Scientist: The target is a polymerase nucleotidyl transferase domain-containing protein from Bacteroidota: MKLNKPQIIDKIIKFFQKDGRIAKAWIFGSFARGDYNNYSDIDLMVKYNNPEKVSLFDFAEIAYLLEQKIKIKVDLVEEGYIKPFAWETAKNDIKLIYG

The starting design is a 70-residue minibinder: PSLYEILEELLRSYDGFSEEDIDEIFRKLEEHGADVEEVIEMVEEALENGEPPDFTKVLRLIVRFIYANQ

Folding the sequences together gives this model.
């Protein structure tokens, strides 16, 4: 199946709406730029509705369940925890998709 | 040592797991009826595959195992 960015983004949005733990989500990296391939992970930054209630297990569960819905590996990171060097690159291509 | 104690020792070899994280992992394994011996084998294989330990990778493997047994 050929990767389709609008369809994948729609699946991500619908997953976050149903899951309920995510307040805002952004894509960045190769997926946001459009230069991804069939082996690329999708880079996602998220802001949780209730970050104090999100354990490491919850983080891993969100990533797993999302991957099952979209069939693409996801590199999930919380807002504010991107290292400053990585942020300098990510800030140029980051795009809000949910929230 | 019990299977629980063996798995706990393995998880503590990773710097990122708190005691609370380990307790939650065990609660989830029990809730889903997962075979702790198989989890131990899975974690030991991850340690043997030569990369520096990454606790998030191990955690995601455990989560995948739990849901694969549903």
């Amino acid at each position: 199946m050929k990767l389709n960015k609008p369809q994948i983004i729609d699946k991500i949005i619908k997953f976050f709406q149903k899951d309920g733990r995510i307040a805002k989500a952004w894509i960045f990296g190769s997926f946001a730029r459009g230069d991804y391939n069939n082996y690329s992970d999708i880079d996602l930054m998220v802001k949780y509705n209730n970050p104090e209630k999100v354990s490491l297990f919850d983080f891993a569960e969100i990533a797993y369940l999302l991957e099952q819905k979209i069939k693409i590996k996801v590199d999930l990171v919380e807002e504010g925890y991107i290292k400053p060097f990585a942020w300098e690159t990510a800030k140029n291509d980051i795009k809000l998709i949910y929230g | 040592p019990s299977l629980y104690e063996i798995l706990e020792e393995l998880l503590r070899s990773y710097d990122g797991f708190s005691e609370e994280d380990i307790d939650e992992i065990f609660r989830k394994l029990e809730e889903h009826g997962a075979d702790v011996e198989e989890v131990i084998e899975m974690v030991e294989e991850a340690l043997e595959n030569g990369e520096p330990p990454d606790f998030t990778k191990v955690l995601r493997l455990i989560v995948r195992f739990i849901y694969a047994n549903q």

How does it sit?

Colleague: These binders have never been made or assayed; all structures and outcomes are predictions. Binder helices 2 and 4 lie against a target helix, covering its L56, F57, A60 and Y64, with polar links to the target's S55, E61, E67 and V74.

Scientist: What does L59->F do in the first round? That helix 4 leucine touches target L56 and A60.

Colleague: It is expected to reduce affinity. No reliable bound arrangement emerges, perhaps because the rigid ring fits poorly.

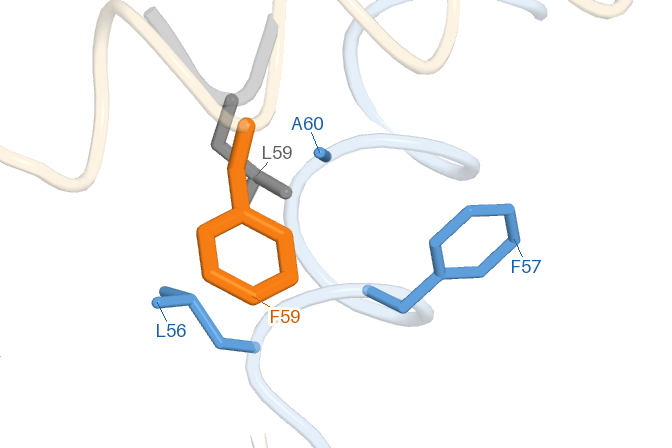
L59->F beside target L56, F57 and A60, with the old side chain gray, the new orange and target residues blue. In every panel, a dashed line is a polar contact in that particular model; the text counts only contacts that most of the models share.

Scientist: What about L59->I, V63->E and Y67->H, all on helix 4? V63 contacts target F57, A60 and Y64, while Y67 hydrogen-bonds to target E61 and leans on Y64.

Colleague: Together they are expected to reduce affinity sharply, and the binder's placement becomes uncertain. Burying glutamate on a nonpolar patch could be costly, but no swap is isolated.

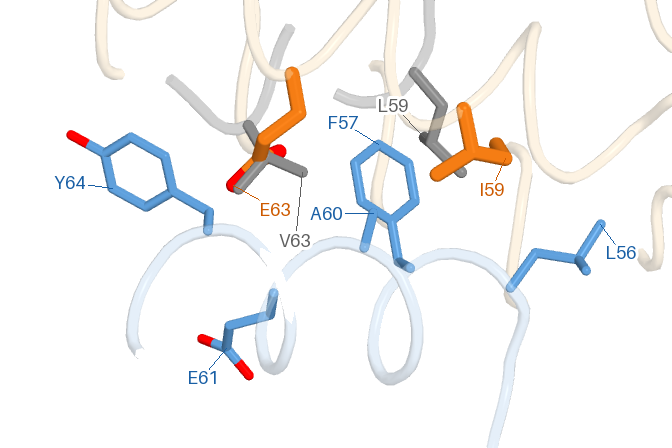
V63->E and L59->I with target L56, F57, A60, E61 and Y64.

Scientist: And K28->N, L59->V and R60->S? K28, on helix 2, touches target F57. R60, on helix 4, contacts target A60, salt-bridges to E67 and hydrogen-bonds to the V74 backbone.

Colleague: That set is expected to reduce affinity. There is no dependable structure, though shorter side chains plausibly fail to reach those partners.

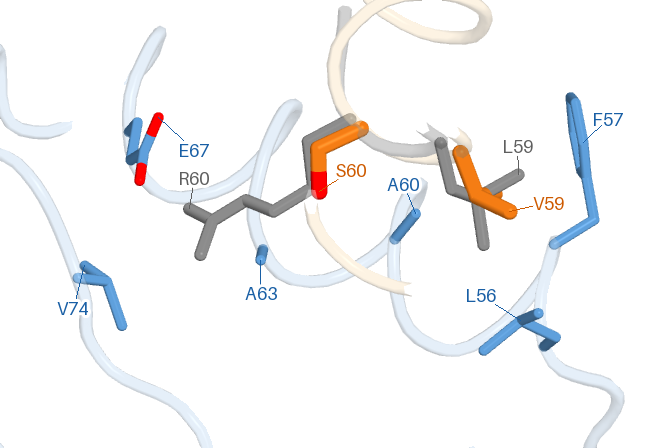
L59->V and R60->S with target L56, F57, A60, E67 and V74.

Scientist: Next come E24->D, R64->I and Y67->F. E24, on helix 2, hydrogen-bonds to target S55 and touches F57, near the like-charged D58. R64, on helix 4, rests against target Y64.

Colleague: These are expected to reduce affinity greatly, leaving the complex unresolved. Phenylalanine lacks the hydroxyl for target E61 and aspartate may fall short of S55, so lost hydrogen bonds could contribute.

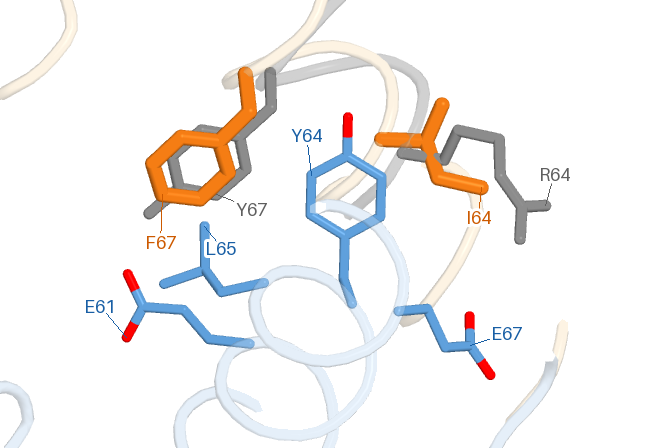
Y67->F and R64->I with target E61, Y64, L65 and E67.

Scientist: How does F55->S fare? That helix 4 ring lies against target L56.

Colleague: It is expected to enhance affinity, and this design replaces the starting one as the incumbent, the base for further swaps. Serine only grazes target L56, but the binder's loop residue F17 now meets it. Removing one ring may make room for another.

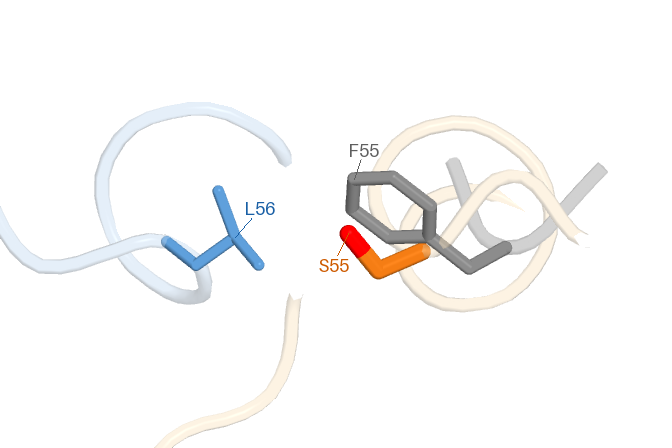
F55->S beside target L56.

Scientist: What if R60->L replaces the arginine reaching target E67 and V74?

Colleague: That is expected to reduce affinity. Leucine contacts target A60, A63 and Y64, which apparently cannot repay the lost salt bridge and hydrogen bond. Binder R64 also ends up near the target's positive K73.

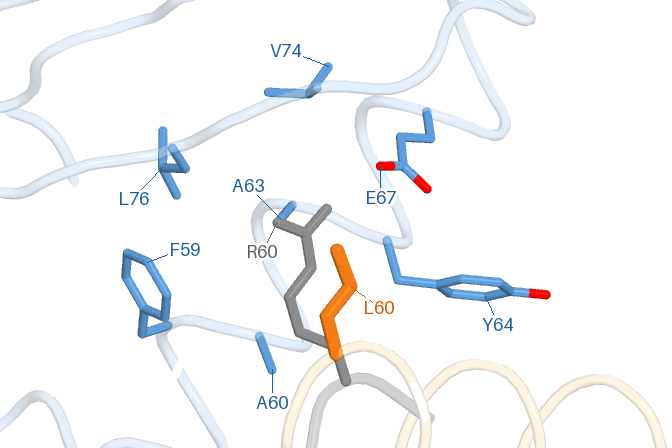
R60->L with target A60, A63, Y64, E67 and V74.

Scientist: Take D21->W, L59->W and R64->F. In the incumbent, D21 on helix 2 touches target L56, L59 touches target L56, F57 and A60, and R64 meets target Y64 and salt-bridges to E67.

Colleague: The trio is expected to reduce affinity. W21 scarcely reaches target L56, W59 loses A60 and F64 keeps only Y64. Binder F17 and E24 lose packing too, suggesting that the added bulk disturbs the fit.

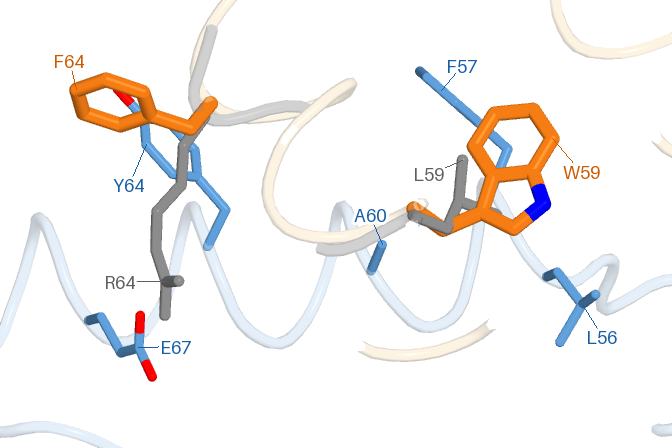
L59->W and R64->F with target L56, F57, A60, Y64 and E67.

Scientist: And F17->N, D21->E and E24->D, where the old residues cover target S55, L56 and F57?

Colleague: They are expected to reduce affinity severely. No trustworthy placement results; losing the ring and altering both acids' reach may unseat this end.

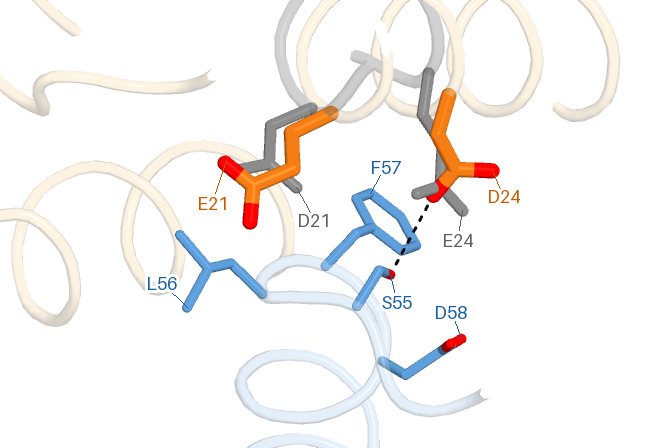
E24->D and D21->E with target S55, L56, F57 and D58.

Scientist: What about V63->Y alone, at the valine facing target F57, A60 and Y64?

Colleague: It is expected to reduce affinity by a wide margin, with no settled binding mode. The target's small alanine probably leaves a hollow between two rings that accommodates valine but not tyrosine.

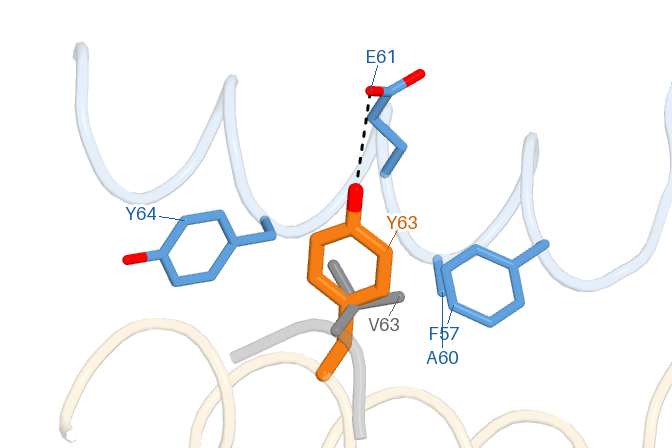
V63->Y with target F57, A60, E61 and Y64.

Scientist: And L59->K, where leucine covers target L56, F57 and A60?

Colleague: Lysine is expected to reduce affinity steeply. The structure is uncertain, but burying a charge among nonpolar groups is a likely penalty.

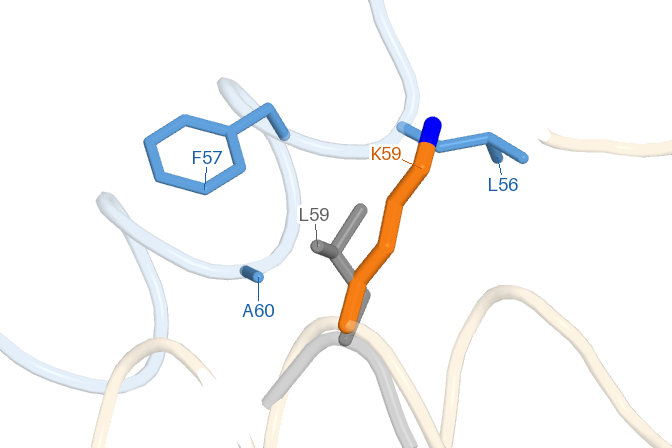
L59->K with target L56, F57 and A60.

Scientist: R64->T changes the arginine contacting target Y64 and E67. What follows?

Colleague: Affinity is expected to stay about level, so the incumbent stands. Threonine keeps the contact with target Y64 without the salt bridge, which therefore seems dispensable.

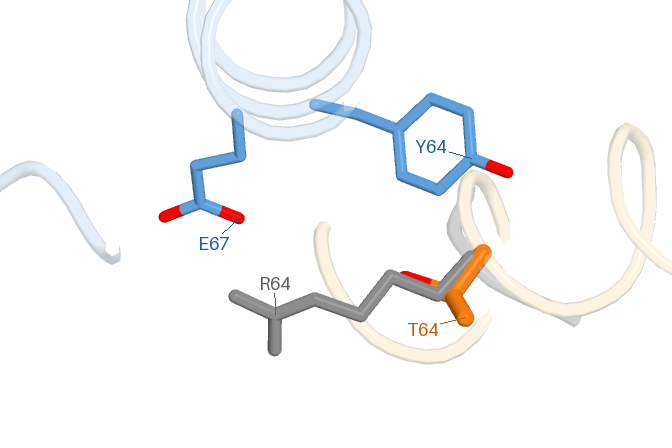
R64->T with target Y64 and E67.

Scientist: How about Y67->H by itself, at the tyrosine meeting target E61 and Y64?

Colleague: This swap is expected to reduce affinity. Histidine retains the hydrogen bond and the Y64 contact, but no longer nestles against target E61, which binder V63 now touches. The larger ring probably covers this surface better.

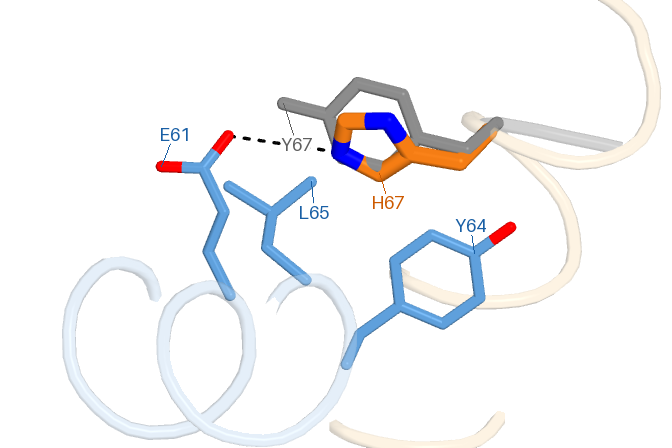
Y67->H with target E61, Y64 and L65.

Scientist: And K28->R, at the lysine lying on target F57?

Colleague: It is expected to leave affinity essentially unchanged, and is not kept. Arginine holds that contact and adds salt bridges to target D58 and E61. The cost of shedding water may cancel their benefit.

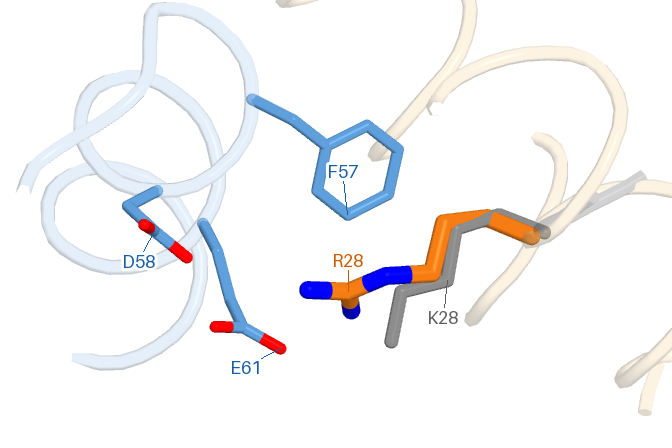
K28->R with target F57, D58 and E61.

Scientist: What happens with V63->S and R64->A together? The valine sits among target F57, A60 and Y64, and the arginine reaches target Y64 and E67.

Colleague: In combination they are expected to reduce affinity drastically. The binder cannot be placed with any assurance. Serine is probably too small and polar to stand in for valine, though alanine may also give up the contact with target Y64.

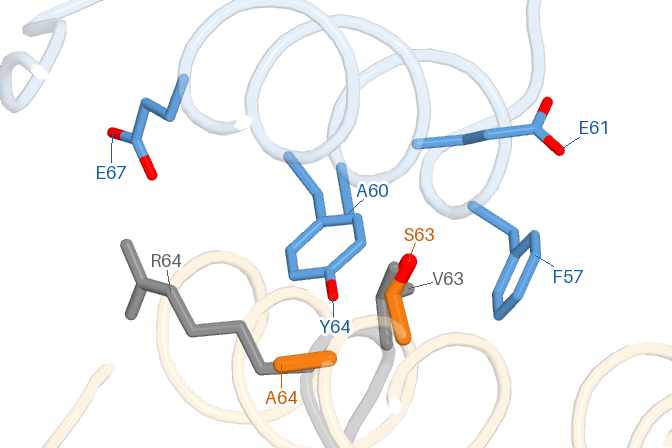
V63->S and R64->A with target F57, A60, E61, Y64 and E67.

Scientist: This round pairs R27->S with L59->M. R27, on helix 2, has no stable target contact, while L59 sits on target L56, F57 and A60.

Colleague: The pair is expected to enhance affinity greatly, giving a new incumbent. S27 makes no lasting contact and M59 has leucine's partners, so the contacts don't explain it. Flexible methionine may fit more snugly, but neither swap is tried alone.

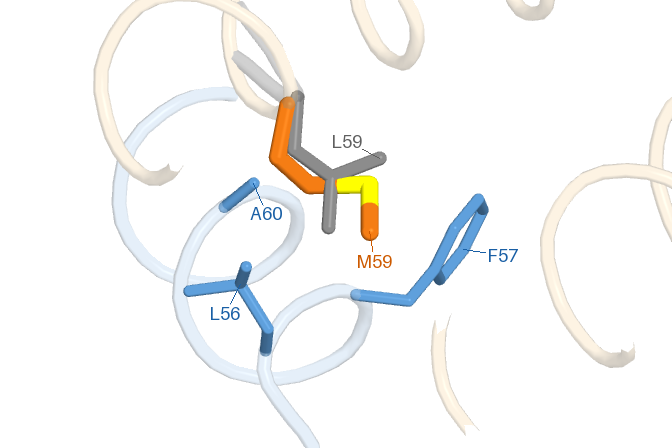
L59->M with target L56, F57 and A60.

Scientist: What of A34->L and P53->V, both in loops, with A68->E on helix 4? None of the old residues touches the target consistently.

Colleague: These three are expected to enhance affinity, and all pass into the incumbent. L34 and V53 still lack regular partners on the target, E68 just brushes target Y64, and binder Y67 gains a contact with target L65. The end of helix 4 may settle more closely, but the contacts explain little, and no single swap can take the credit.

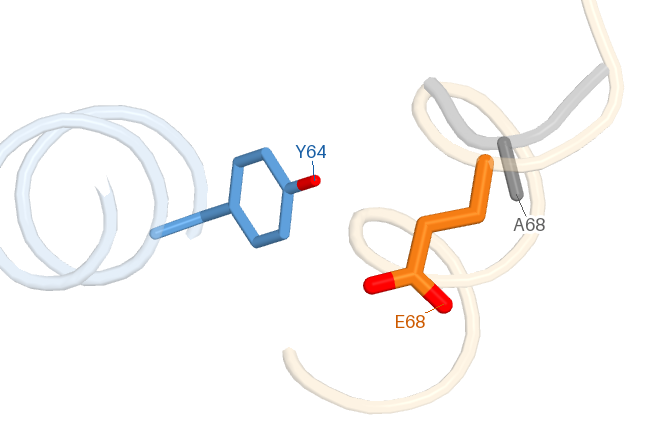
A68->E beside target Y64.

Scientist: And Y4->F, V36->A and R64->K? Y4, on helix 1, and V36, on helix 3, have no persistent contact with the target. In this incumbent, R64 meets only target Y64.

Colleague: The combination is expected to reduce affinity, so it is dropped. Lysine still touches target Y64, while F4 and A36 gain no lasting partners. Binder E24 picks up packing against target L56 and hydrogen bonds to the L56 and F57 backbone, but stops resting on F57 and is no longer close to D58. Binder F17 loses target L56. That lost packing may outweigh the gains, though which swap causes the shift is unclear.

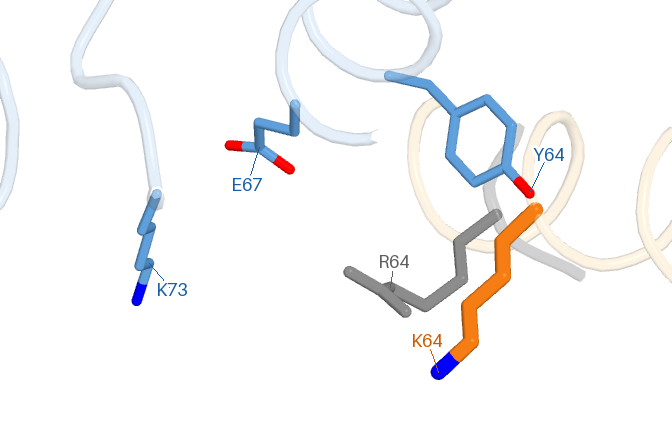
R64->K with target Y64, E67 and K73.

Scientist: Which design comes out best overall?

Colleague: The incumbent carrying R27->S, A34->L, P53->V, F55->S, L59->M and A68->E. Together these are expected to enhance affinity greatly over the start, and the interface is predicted with confidence. Its sequence is: PSLYEILEELLRSYDGFSEEDIDEIFSKLEEHGLDVEEVIEMVEEALENGEPVDSTKVMRLIVRFIYENQ

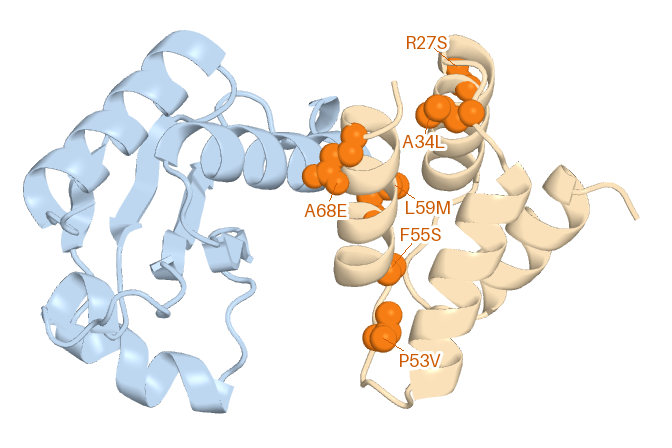
The final complex, with the target pale blue, the binder pale orange and side chains that differ from the start as orange spheres.

Scientist: So what does this target want from a binder?

Colleague: The predictions favor closely fitted nonpolar cover for target L56, F57, A60 and Y64, centered on binder positions 59 and 63. Position 59 suits a flexible, uncharged chain: methionine appears in the best design, although it arrives alongside R27->S. Position 63 suits a compact valine. Near target L56, they favor a small serine at binder position 55, with binder F17 and D21 supplying the packing.

Around that center, they favor arginine at 60 for target E67 and the V74 backbone, and tyrosine at 67 for target E61, Y64 and L65. Glutamate at 24 seems worth keeping for target S55, though it is never changed alone. Salt bridges from binder positions 28 and 64 appear to add little. The predictions argue against rings or a charge at 59, against bulky, polar or acidic residues at 63, and against trading the polar links at 60 for nonpolar contact.